User: The site on this DUF1499 domain-containing protein from a Paracoccaceae bacterium puts a hydrophobic loop beside histidines, acidic residues and a polar strand. How can a nanobody cover the greasy part while satisfying the polar groups around it?

Target: MGMDTSGQGMKSMTFWFLAILVLGVMAYIRHAPSDPTQWHVPIFVTENATYAGGAERFVAGDPGTLMQKLDQIIQSEPRSTQIAGQSEDGHVTYVVRTRWMGYPDYVTVQSAQNGIQIYSRLWFGKSDLGVNANRLDRWIAQLN

Starting nanobody: EVQLVESGGGLVQAGGSLRLSCVASGITSLSKSMAWYRQPPGNERDWVATIDGDTTFYADSVKGRFTVSRDNAKNTLYLQMNSLEPEDTATYYCWDFKNAIWGQGTLVTVSS

Structure prediction before any mutation:
């Protein structure tokens, strides 16, 4: 049985406690500062790789052109914000947040001698459920 | 053609200090974002410090001991290394993010 008065009073109190806890966690995640000193560090990506919490990609081509094109693509991504650096300077970091919980993923793009290096990784949790890899592959498909 | 040439490396006693220079040629001004990396013997190249305009960033292992700076009039990037430890022994490289080039490196050896 779902809804009754006395048993539902205790279940309702528990529900509100859990709801407040979830809202508190969501607020914390959405308001947690993006500290550039933690995320805007140089990367060294020579090969494509996918991890439980992120992905690395190398894209061959002219670094200046690729940096500029990718910046336009990332700036168009919903819930993305540039937090440090500039694409024209060859090193830039963005935060991209998930739609419902606002989980931040950090994306760093860096020039290389014959292309660009891209590292996207989660801030919170053990697994991104493939989100970072799929996002990078979707973006890279647009560089053509 | 853009070229980076590091200098200032050498042998120094633990606790000592050393100042590295990276002179850029083939450009009218240093790139806004530049970095120092180092490669310890037998190990991979590790990031040390970055300067992005007037903002500086440091690896935890060197924070408080190393200072990156620039002199745009001389097209020169500097790394001031203080309180050197034997673990700082490495070849130090300058990196230009915009031009995507490395310098040739300068060897720093810290003796105990």

Expert: Every structure and effect described here comes from a computed model of the interface, not from measurement. Numbering is sequential along each chain, with no antibody scheme. Residues belong to the binder unless marked as the target's, and each design is compared with the baseline, the best so far.

User: Does D52H/A100Q weaken or strengthen the grip?

Expert: D52 in CDR2 sits near the like-charged target D89, and A100 in CDR3 rests on target A112. The pair weakens the predicted grip and is dropped. No reliable pose emerges, so contacts cannot explain the loss or assign it to either replacement.

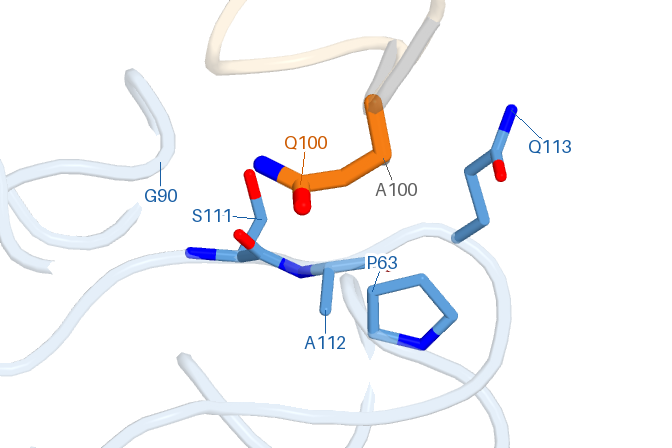
A100Q is laid onto the baseline pose, with the old side chain gray, the new one orange and target residues, including S111, A112 and Q113, blue. In every panel, a dashed line is a polar contact in that particular model; the text follows the consensus of the predictions, so the two can differ.

User: Is binding increased, decreased or unchanged by W95R?

Expert: W95 in CDR3 lies against target S111 and A112. Predicted binding is greatly increased, making this the baseline. Arginine only grazes target Q110 and S111, while D52 gains a hydrogen bond to target H40. Removing the bulky ring may let this design settle differently, but arginine's own contacts explain little.

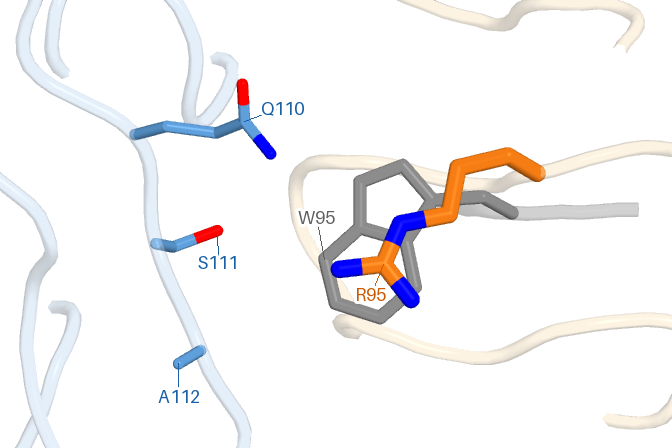
W95R is shown beside target Q110, S111 and A112.

User: Is binding gained or reduced with F97A/A100Q?

Expert: F97 in CDR3 nestles among target P42, G90, H91 and Q110, while A100 touches target A112 and Q113. Predicted binding is sharply reduced, with no dependable pose, and the baseline stands. Losing a ring that bridges several target segments is a plausible cause, though A100Q may contribute.

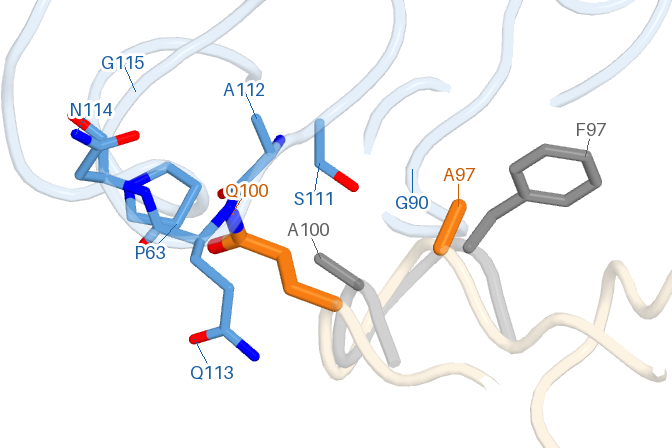
F97A/A100Q is laid onto the baseline pose near target G90, S111, A112 and Q113.

User: Is R95Y predicted to improve on the baseline?

Expert: R95 lightly brushes target Q110 and S111. Yes, the predicted improvement is large, and Y95 carries forward. Tyrosine makes only glancing contact with target S111 in this model, so the contacts do not account for the gain.

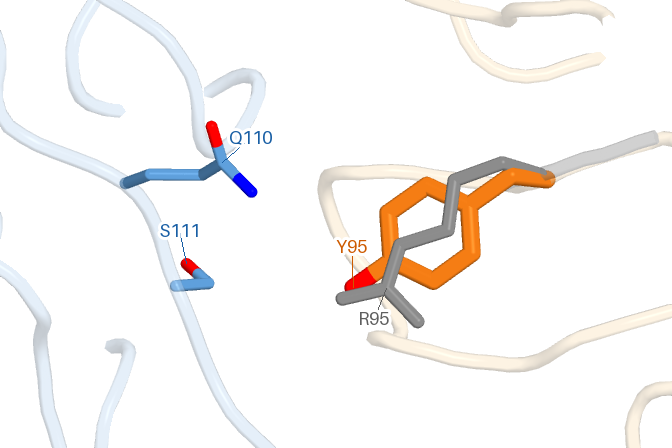
R95Y is shown with target Q110 and S111.

User: Should I prioritize S33Y when choosing binders to make?

Expert: S33 in CDR1 just reaches target D89. No, keep the baseline; predicted binding falls steeply. The tyrosine hydrogen-bonds to target H40 and H91, framework Y37 bonds to the target's I43 backbone and Q110, and R45 meets target F44. However, K32 leaves target D89, and D52 loses its bonds to the target's H40 and G85 backbone. The large ring probably displaces its neighbours, at a cost the new contacts do not repay.

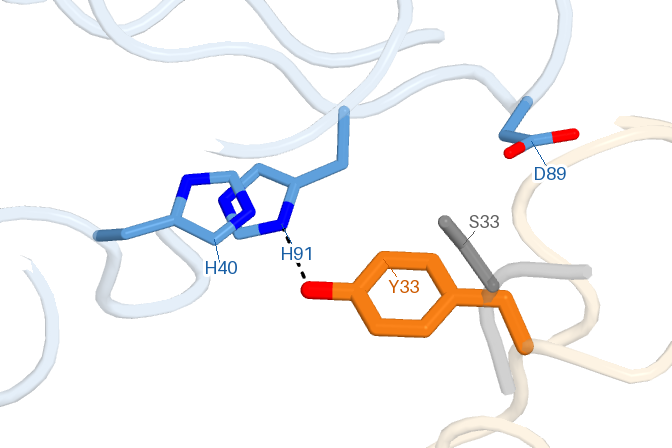
S33Y is shown among target H40, D89 and H91.

User: Is T50L/D52E neutral as far as binding goes?

Expert: In CDR2, T50 skims target P42, while D52 bonds to the target's H40 and G85 backbone but remains near target D89. No, the pair is predicted to be beneficial and joins the baseline. L50 packs against target P42, and E52 hydrogen-bonds to target H40 and H91. Y37 gains packing with target F44 and bonds to the target's I43 backbone and Q110, although F57 leaves target P36 and H40, and A100 leaves target A112.

Leucine plausibly suits the nonpolar proline ring, and the longer glutamate may reach both histidines while easing charge repulsion. Neither replacement can be credited alone.

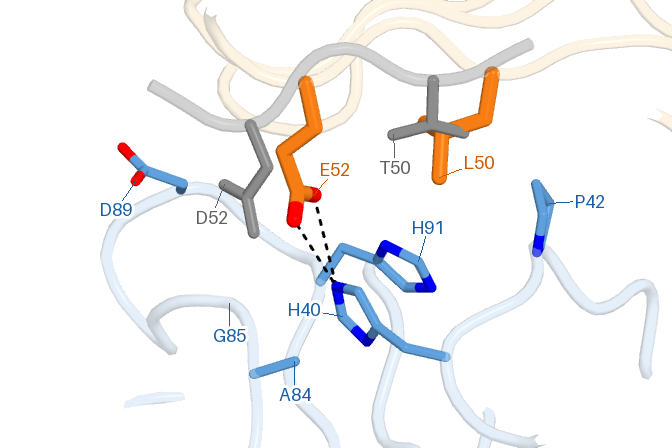
T50L/D52E is shown with target H40, P42, G85, D89 and H91.

User: Does L50I/I101V weaken or strengthen the grip?

Expert: L50 rests on target P42, and I101 in CDR3 has no lasting target contact. The predicted grip is essentially unchanged, so the baseline stays. I50 still covers the proline, V101 finds no partner, and F57 regains target P36 and H40. Either aliphatic isomer seems adequate at position 50.

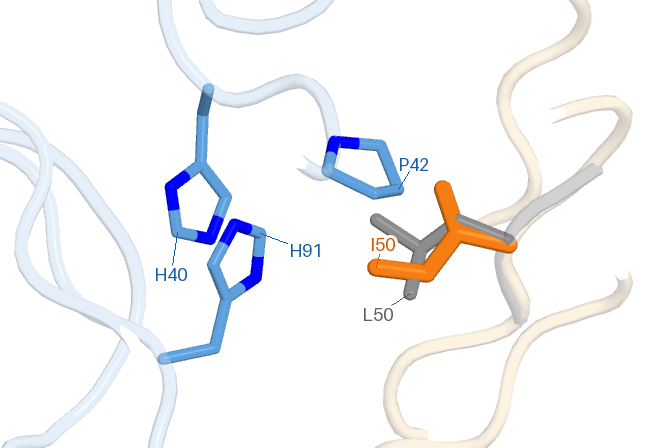
L50I is shown near target H40, P42 and H91.

User: How would you classify the effect of F97W on binding?

Expert: F97 fits among target P42, G90, H91 and Q110, with its backbone bonded to target S111. Predicted binding is greatly decreased, so phenylalanine stays. Tryptophan keeps those contacts and F57 gains target H40, but Y37 loses its hold on the target's P42, F44 and I43 backbone. The larger ring may wedge the framework away from the hydrophobic loop.

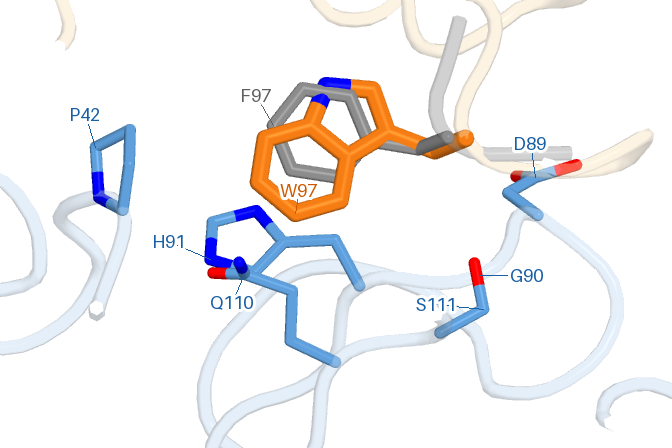
F97W is shown amid target P42, G90, H91, Q110 and S111.

User: Is binding gained or reduced with K32L/F57W?

Expert: K32 in CDR1 leans on target D89, and F57 in CDR2 on target T37. Neither; modelled binding is about the same, and the pair is not kept. L32 still touches target D89, while W57 contacts target T37 and H40 and bonds to the backbones of target P36 and H40. The lysine's charge looks dispensable here, unless the replacements offset each other.

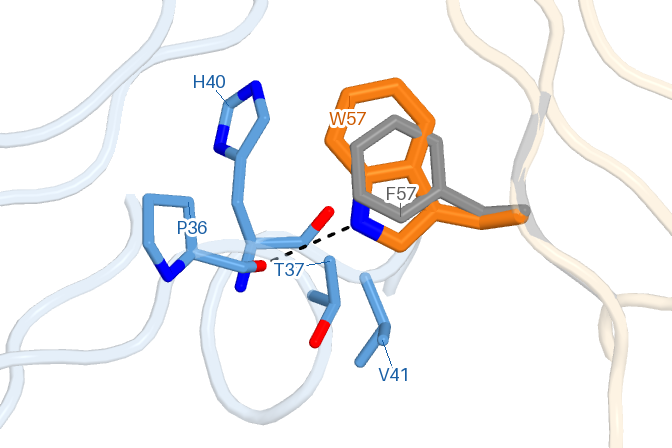
F57W is shown beside target P36, T37, H40 and V41.

User: Is T55L/Y95W expected to be an improvement?

Expert: T55 in CDR2 has no stable target contact, while Y95 in this baseline hydrogen-bonds to the backbone and side chain of target S111. No, it is predicted to be roughly equal, and the baseline holds. L55 stays unengaged, and W95 lies against target S111 and A112. Given the earlier gains on leaving tryptophan, the preference at 95 may depend on the surrounding design, which now includes L50 and E52.

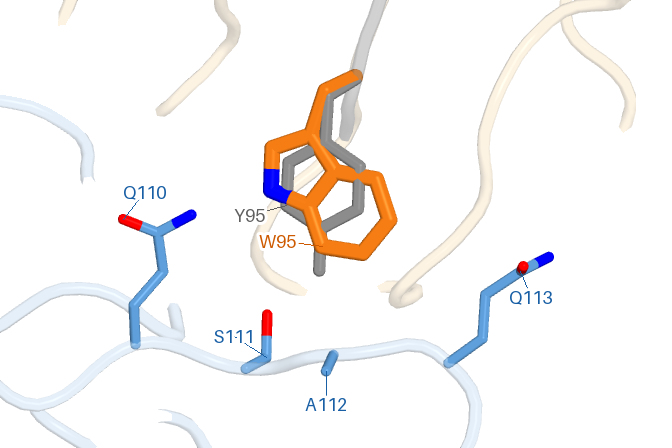
Y95W is shown along target Q110, S111, A112 and Q113.

User: Should I prioritize Y95W/N99R?

Expert: Y95 bonds to target S111, and N99 in CDR3 has no regular partner on the target. There is no particular reason to, since predicted binding is unchanged, and the baseline stays. W95 again covers target S111 and A112, and R99 makes no steady contact. Ring packing may compensate for the lost hydrogen bonds.

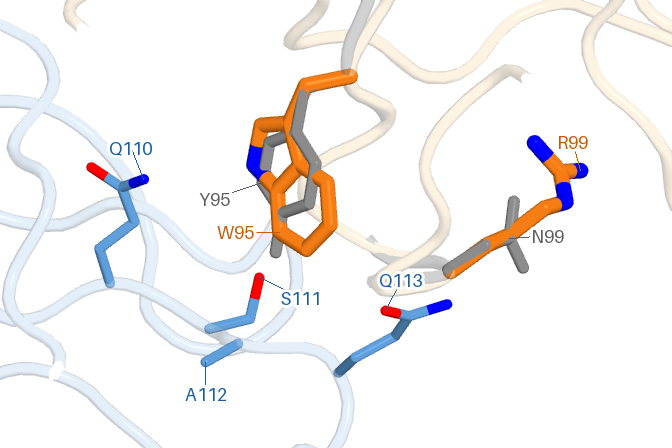
Y95W/N99R is shown with target Q110 through Q113.

User: Is I101V on its own a neutral change?

Expert: I101 has no persistent contact with the target. Yes, it is neutral in the predictions, and is not adopted. Valine is equally uninvolved, which probably explains why the shortening matters little.

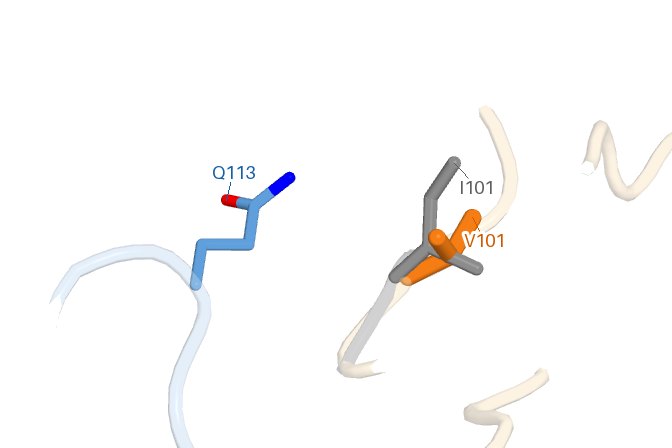
I101V is shown with target Q113.

User: Does K98H loosen or tighten the grip?

Expert: K98 in CDR3 rests against target D89, and their backbones share a hydrogen bond. The computed grip is essentially unchanged, so lysine remains. Histidine preserves that bond and adds one to the backbone of target E88. A main-chain interaction can survive a side-chain swap, which may explain the tolerance.

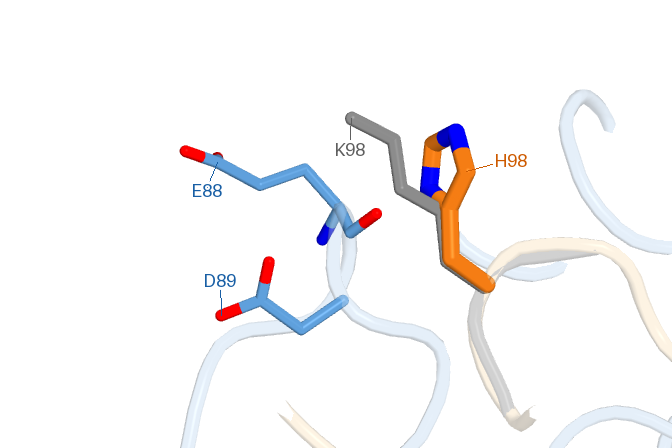
K98H is shown beside target E88 and D89.

User: Is binding increased, decreased or unchanged by F57Y?

Expert: F57 sits against target T37. Predicted binding is unchanged, as is the baseline. Tyrosine touches target P36 as well as T37, suggesting that extra contact with this helix adds little.

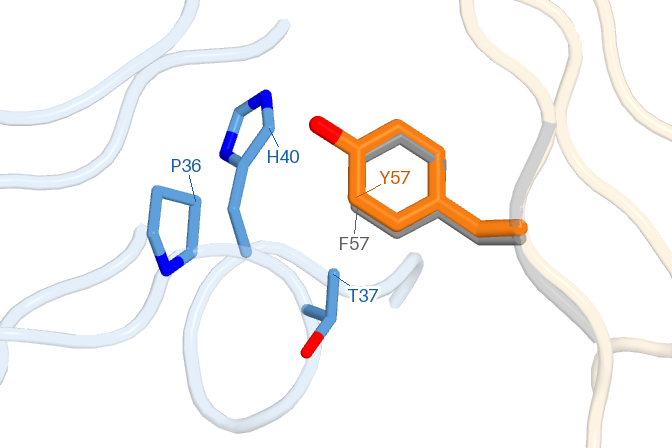
F57Y is shown near target P36, T37 and H40.

User: Is binding gained or reduced with Y95A/A100I?

Expert: Y95 hydrogen-bonds to target S111, and A100 now touches target P63. Predicted binding is reduced, so the pair is dropped. A95 loses steady target contact, although I100 spreads over target P63, S111, A112 and Q113, and F57 gains target H40. Meanwhile, K32 parts from target D89, E52 from target H91, and F97 from target P42. A gap at 95, added bulk at 100, or both may shift the binder.

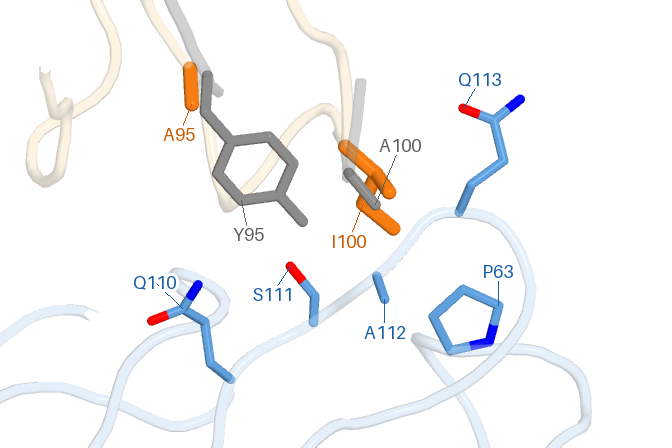
Y95A/A100I is shown with target P63 and Q110 through Q113.

User: Which design comes out best overall?

Expert: It is T50L/D52E/W95Y relative to the start, with far better predicted binding and a confidently modelled interface.

Its sequence: EVQLVESGGGLVQAGGSLRLSCVASGITSLSKSMAWYRQPPGNERDWVALIEGDTTFYADSVKGRFTVSRDNAKNTLYLQMNSLEPEDTATYYCYDFKNAIWGQGTLVTVSS

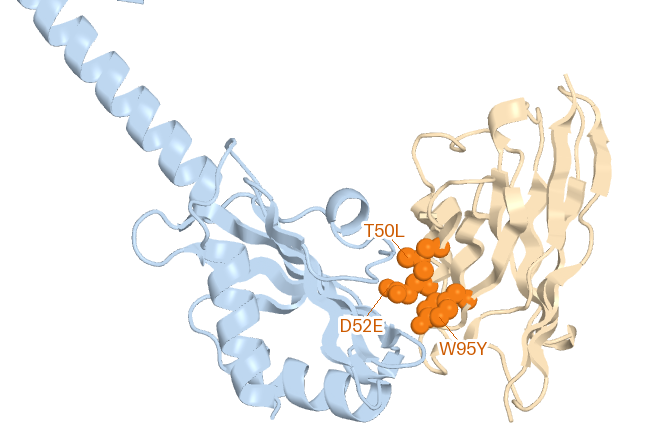
The whole complex shows the target in pale blue and the binder in pale orange, with the T50L/D52E/W95Y side chains as orange spheres.

User: What does this target want from a binder?

Expert: The predictions favor a closely fitted hydrophobic core around target P42, formed by F97, framework Y37 and W47, and leucine or isoleucine at 50, with R45 and W102 against target F44. Beside it, they favor glutamate at 52 reaching target H40 and H91, though its gain is seen only together with T50L. Position 95 is best served by an aromatic side chain along target S111: tyrosine, or apparently tryptophan once L50 and E52 are present.

Positions 32, 55, 57, 98, 99 and 101 accept the replacements tried, some only tested in pairs, without predicted benefit. The predictions argue against tyrosine at 33, tryptophan at 97, and the pairs that cut 95 or 97 to alanine. Every design that enlarges A100 also fares worse, always alongside another replacement, so keeping it small is the cautious choice.